# Designing a nanobody against an ABC transporter domain-containing protein

The target, an ABC transporter domain-containing protein: MLEVKHLHKRFGNKAVLNGISFTAERGEITVLIGVNGIGKTTIMNMIMGLIPIQKGEVSIDGQVIKGDRSKKLAYICDQIVVNKGETIFEAIAFMRTFYPNWNDEKAKKLLHFFKFKGNEVIQQLSKGNVAKVNLLLGLSLDVDFVLMDEPFSGIDIFSREQIVQLFTSDLLEGIGVILTSHEIEDIEYIVDKAILLDEGKVIKEFYAEQVREEEGKSIVDVMREVYQS

The starting nanobody, numbered sequentially along its chain: QVQLQESGGGLVQAGGSLRLSCAASGITGIIQRMAWYRQTPGKQRERIAIIFRSGSTDYVDSVKGRFTISRDDAKNTMYLQMNSLIPEDTAVYYCNLREVENLRKKTFWGRGTQVTVSS

Modelled complex:
Amino acid sequence: MLEVKHLHKRFGNKAVLNGISFTAERGEITVLIGVNGIGKTTIMNMIMGLIPIQKGEVSIDGQVIKGDRSKKLAYICDQIVVNKGETIFEAIAFMRTFYPNWNDEKAKKLLHFFKFKGNEVIQQLSKGNVAKVNLLLGLSLDVDFVLMDEPFSGIDIFSREQIVQLFTSDLLEGIGVILTSHEIEDIEYIVDKAILLDEGKVIKEFYAEQVREEEGKSIVDVMREVYQS
Amino acid sequence: QVQLQESGGGLVQAGGSLRLSCAASGITGIIQRMAWYRQTPGKQRERIAIIFRSGSTDYVDSVKGRFTISRDDAKNTMYLQMNSLIPEDTAVYYCNLREVENLRKKTFWGRGTQVTVSS
């Protein structure tokens, strides 16, 4: 279990995070939901150790994360592609060289799943296909949790559908996924846990299937109640 | 509709063993994973063991090395072998199953079985 406890963050005079607490489990998809600029990327960067934690903590299986996180966590953001002039095979070779937890068998399965040959030049790919390359590179690491910053933002409907199919496949088995989104309608059926953010706080944390079963509400219905009340 | 039936609970002395069973019926999609949860009075349910479709498993630290989750796919039945039981293992144990159909996840719960470990 990944656990975020009482995260606080200020940038100058602005408090961006005001006591963020939530959990994420292996084998579940957890979505951080809120408007752009609400602190979703800040939370991700603090979990990854890219921003220092001065107040609060992040733990995995009861142990506070310290030092090298590359064996436990992988981060996929919309801007990370290794040298856009390279082929997919060249990006794979780079990852294999520098990441001891690289899984070649998973990379081969993801190449096949996304229907990539491997000789495609990344700079020449559509935005949707660049998103699939980023997913391939990040998901081919043997880690406990994968963090994804806006993985569905600004891509075509067919690429989005293929990525949705990935999240219901066995390729993500046993991995905890934490992703951010400001729009949920097209992907809510793959979500296990939703975390609604506002004003630097968690305003609701709930299992989508439990709310659907017990209250007859979608994630979007809950968002309307919480954000439009 | 998927239905889950737990069995194998009861009273046992500390240091003893029990084997829980969970039989699933009414499956129309793909079983993505099955899990055991437990709940003590006044506390939230805790996932203690999970088995995925590949057969890979995960456990909470408090049961590692003592509990073993397994399944029989021919019978759609999951098991929890509980060894070296301690009084802190006293709880209601729930079977949980996730089914995927048409890109939709559905989660089902059993009614629970009581396990009581006497000192």

All structures here are computer models, and all outcomes are predictions drawn from them rather than measurements.

## CDR contacts with the target's charged residues

What happens with binder mutations D58G and N96S, given that D58 in CDR2 forms a salt bridge with target R26 and N96 in CDR3 makes no lasting contact? The candidate ranks about the same, so the starting design stays. Neither new residue engages the target, which suggests that this salt bridge is dispensable.

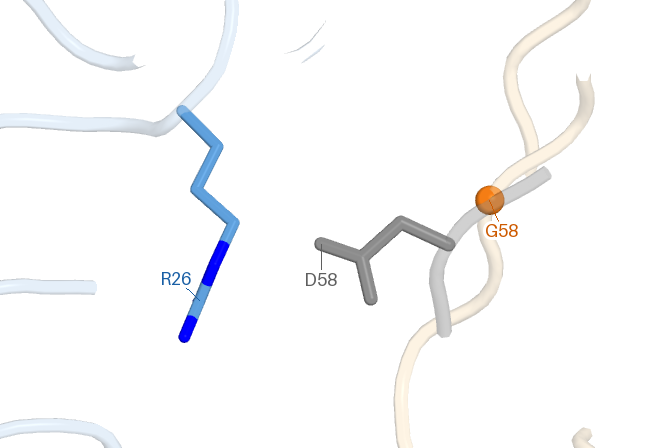
D58G beside target R26, with the old side chain gray, the new residue orange and the target blue. Only one of the repeated predictions is pictured each time, with dashes for its possible hydrogen bonds; a bond that most other predictions lack is treated as absent in the text.

Binder R33 in CDR1 only grazes target E28, while T107 in CDR3 rests against target E209. How do R33S and T107V fare? This candidate ranks far higher and becomes the best design so far. S33 has no persistent contact, and V107 still rests against E209. Elsewhere, binder V100 now meets target T168, and binder K105 gains a backbone-to-backbone hydrogen bond with target Y189. CDR3 may be seated better, though either mutation could be responsible.

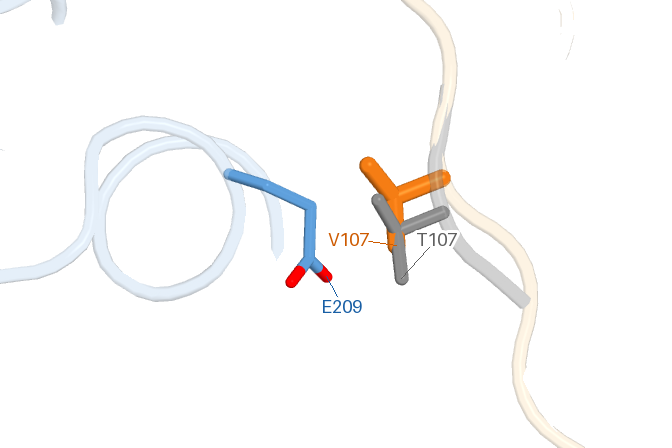
T107V beside target E209.

In the binder, R53 has a salt bridge to target D170 and a backbone hydrogen bond to E173. R98 pairs with target D192 and hydrogen-bonds to the backbone of G27. What do R53K and R98K do? Together they are expected to enhance affinity, and both are carried forward. K53 keeps the old contacts and also packs against D170, while K98 trades the G27 bond for a salt bridge to target E28 and retains D192. Lysine may fit among these acidic side chains better than the bulkier arginine.

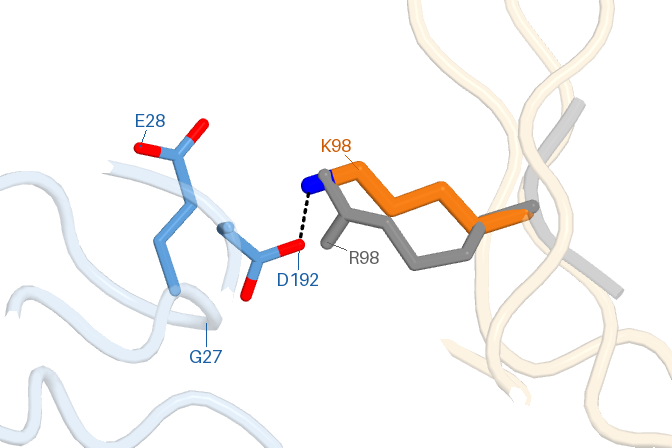
R98K among target G27, E28 and D192.

## CDR3 along the helices, CDR2 along the loops

Binder L103 lies against target Q165, and R104 against target Y189. What follows from L103Q and R104T? The candidate ranks lower than the best design so far and is dropped. Q103 adds a hydrogen bond to Q165, but the short T104 hardly reaches Y189. Hydrogen bonds from binder K53 to target E173 and from binder W109 to target E209 also disappear, and these losses probably outweigh the gain.

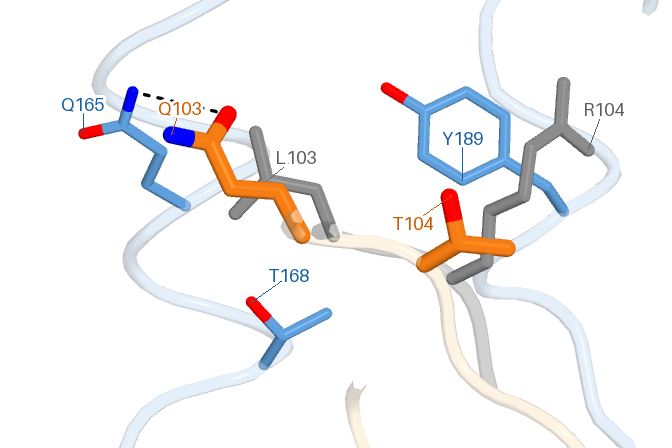
L103Q and R104T with target Q165, T168 and Y189.

How does the binder respond to K53I and V100A, where K53 engages target D170 and E173 and V100 touches target T168? The pair is expected to reduce affinity sharply and is not kept. The model cannot place this binder reliably, so its contacts are unknown. Removing a positive charge beside D170 and shrinking the side chain at T168 are both plausible causes.

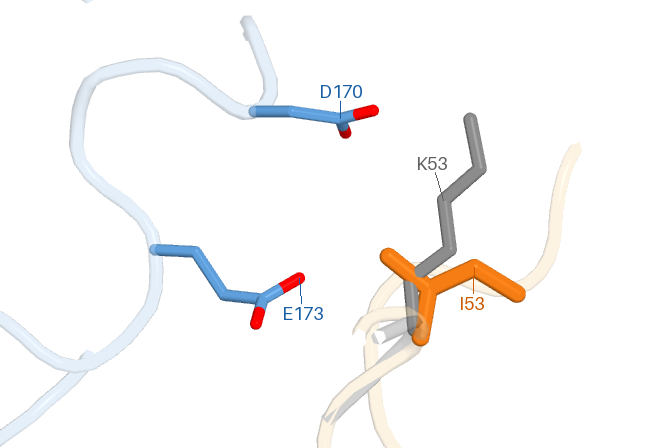
K53I laid onto the earlier design's pose, beside target D170 and E173.

What if binder V100, against target T168, and V107, against target E209, undergo V100N and V107L? The result ranks lower, and both valines stay. N100 hydrogen-bonds to the T168 backbone and L107 still meets E209, but binder S56 loses its hydrogen bond to target E173. A polar bond may be a poor substitute for valine's packing, or leucine may fit less well.

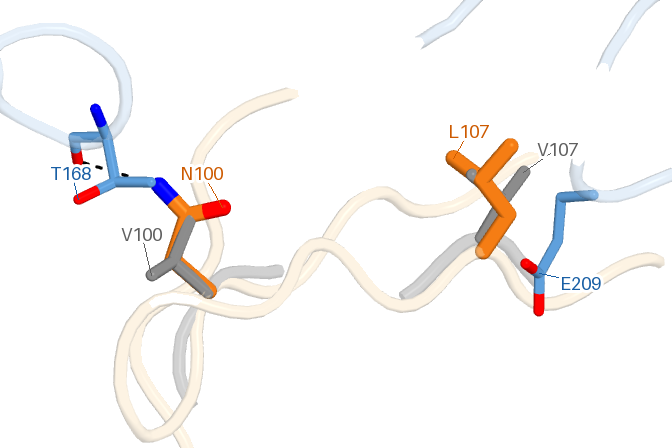
V100N and V107L with target T168 and E209.

Binder D58 pairs with target R26, and V107 touches target E209. Where do D58L and V107I place the design? It ranks below the best design so far. L58 lies against R26 without a salt bridge, and I107 remains on E209, but binder W109 loses its bond to E209. Since the R26 bridge seemed dispensable earlier, the added bulk at either site is a likelier cause.

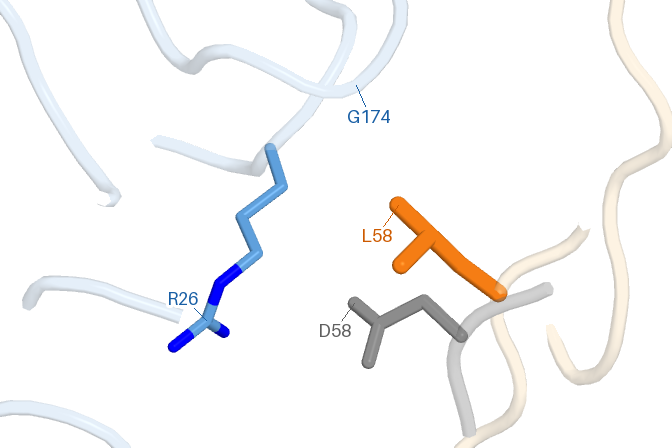
D58L near target R26 and G174.

Binder F52 sits against target G27, E173 and G174, next to K53 on target D170 and E173. What is the effect of F52Y with K53R? The ranking is essentially unchanged, and neither mutation is adopted. Y52 covers the same residues, while R53 keeps the backbone bond to E173 but loses D170. The site appears to tolerate either ring and either basic residue, at least in this pairing.

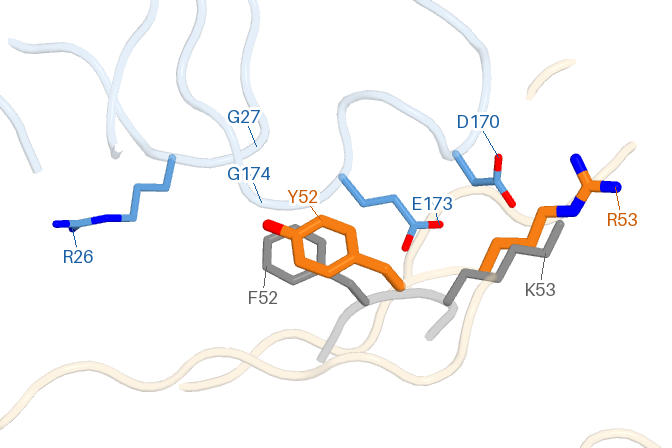
F52Y and K53R with target G27, D170, E173 and G174.

What comes of S54R and V107H, when binder S54 hydrogen-bonds to target E173 through both backbone and side chain, and V107 contacts target E209? These mutations are expected to reduce affinity and are left behind. R54 gains a salt bridge to E173 and contacts with target D170, but it also approaches the positive K109 of the target. That repulsion may offset the gains, or H107, though still on E209, may suit the site less than valine.

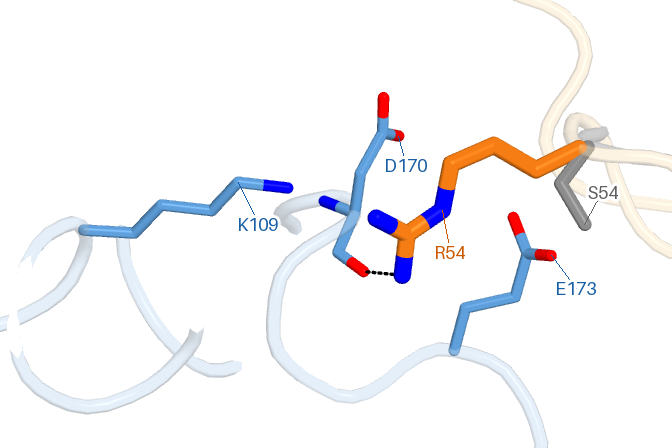
S54R among target K109, D170 and E173.

With binder L103 resting on target Q165 and V107 on target E209, how do L103T and V107P compare? The candidate ranks far lower and is discarded. Both new residues keep their partners, but the bond from binder W109 to E209 is lost. Proline restricts the backbone and lacks an amide hydrogen, so it may distort CDR3; the contacts alone do not explain so large a drop.

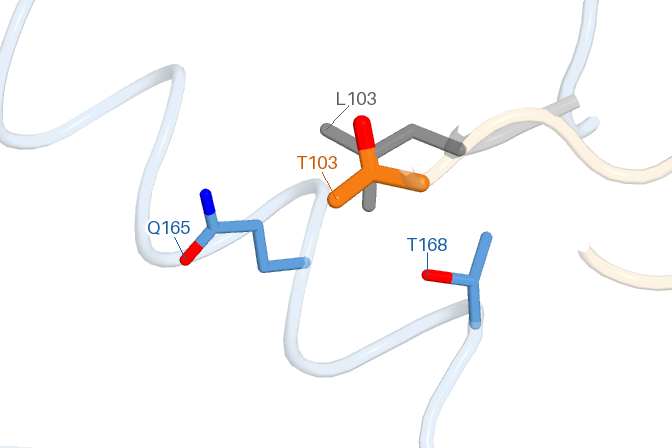
L103T near target Q165 and T168.

What if F52Y, at the binder's contact with target G27, E173 and G174, comes with K98R, at its salt bridges to target E28 and D192? This combination ranks lower, leaving the best design so far unchanged. Both positions keep their contacts, yet binder K53 loses its hold on target D170. Because F52Y was tolerated earlier, the comparison hints that position 98 prefers lysine.

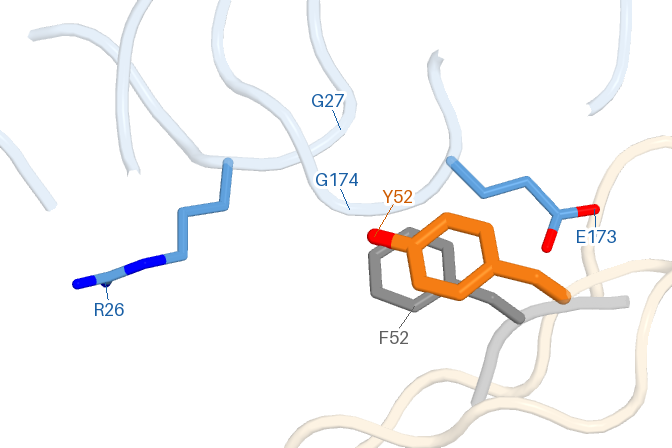
F52Y with target R26, G27, E173 and G174.

How do L103F and V107E play out at the binder's contacts with target Q165 and E209, respectively? They are expected to reduce affinity, so neither is retained. F103 and E107 touch the same partners, while binder W109 again loses its bond to E209. Setting one glutamate against another is probably unfavorable, although the larger ring could also contribute.

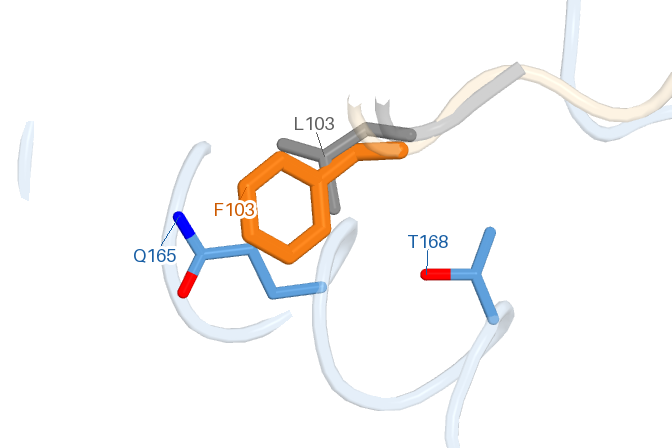
L103F near target Q165 and T168.

## The patch around target Y189, I190 and D192

Binder K105 hydrogen-bonds to the backbones of target Y189 and I190, packs against I190 and forms a salt bridge with D192. What does K105W do alongside V107A, at the contact with target E209? The candidate ranks far below the best design so far. W105 spreads over target I29, F167, T168, I190 and D192, but lysine's polar bonds are gone. A107 still touches E209, while binder K53 and W109 lose their hydrogen bonds. Broader packing apparently cannot make up for these losses.

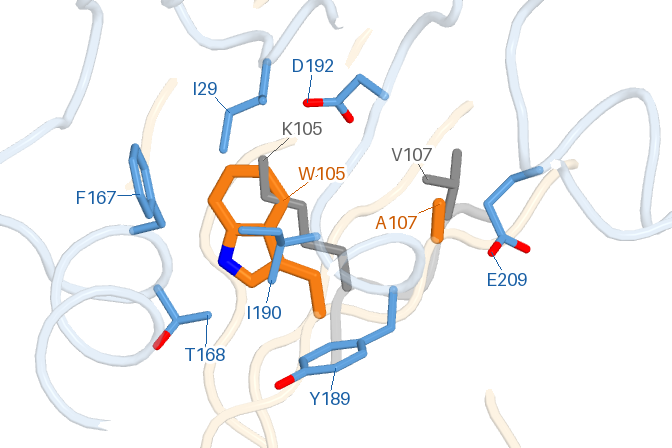
K105W and V107A with target I29, F167, T168, Y189, I190, D192 and E209.

And what about K105Q at that same patch, together with D58E at the binder's salt bridge to target R26? A large reduction in affinity is expected, and the pair is set aside. Q105 hydrogen-bonds to target D192 and the I190 backbone, but lacks the salt bridge and the Y189 bond. E58 only brushes R26, and binder K53, S56 and W109 lose hydrogen bonds. Both replacements of K105 point to a need for its charge and reach, though neither was tested alone.

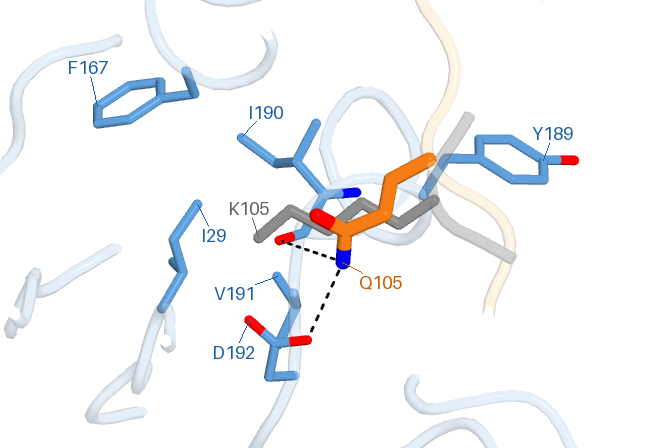
K105Q with target Y189, I190 and D192 and their neighbors.

## The stretch from target Q165 to E173

Binder S54 hydrogen-bonds to target E173, and L103 leans on target Q165. Where do S54L and L103N lead? The candidate ranks higher and becomes the best design so far. L54 gives up serine's side-chain bond, keeps the backbone bond and packs against target D170 and E173. N103 leaves Q165 and hydrogen-bonds to target T168. Leucine may supply packing without arginine's repulsion, and asparagine may have the length to suit T168, but their contributions cannot be separated. The gain comes despite binder D58 approaching the like-charged E25 of the target.

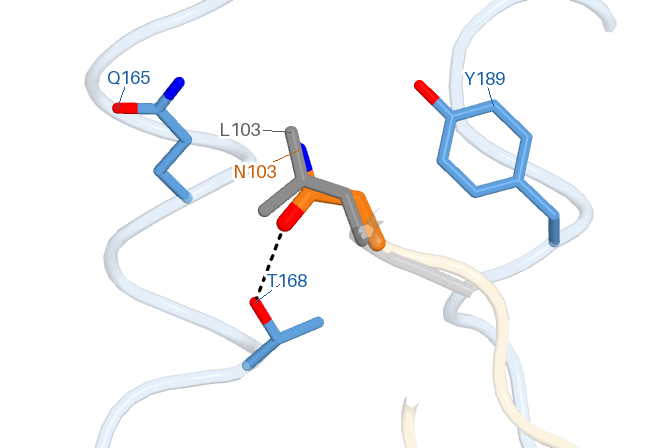
L103N with target Q165, T168 and Y189.

## The whole interface

The best design overall carries R33S, R53K, S54L, R98K, L103N and T107V. It ranks far higher than the start, and its interface is predicted with confidence.

Its sequence: QVQLQESGGGLVQAGGSLRLSCAASGITGIIQSMAWYRQTPGKQRERIAIIFKLGSTDYVDSVKGRFTISRDDAKNTMYLQMNSLIPEDTAVYYCNLKEVENNRKKVFWGRGTQVTVSS

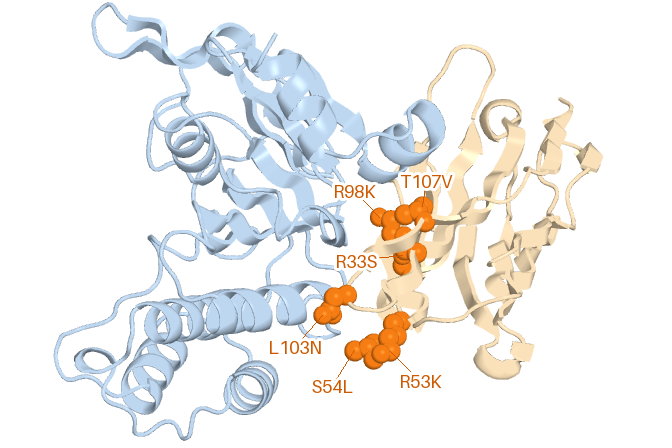
The final complex, with the target pale blue, the binder pale orange and the side chains that differ from the start as orange spheres.

The predictions favor positive binder side chains facing the target's acidic ones: framework R47 at E25 and E28, K53 at D170, K98 at E28 and D192, and K105 at D192. Around these they favor an aromatic ring at binder position 52, leucine at 54 against target D170 and E173, and compact valines at 100 and 107 against target T168 and E209. The binder's long R104 covers target Y189, while its S56, N103 and W109 hydrogen-bond to target E173, T168 and E209, respectively.

Because mutations came in pairs, what to avoid is an inference. The predictions disfavor removing the binder's charge at 53 or 105, shortening R104, placing a positive residue at 54 near target K109, and replacing V107, especially with proline. They also tend to favor keeping the existing salt bridges to acidic residues and the backbone hydrogen bonds over adding bulk.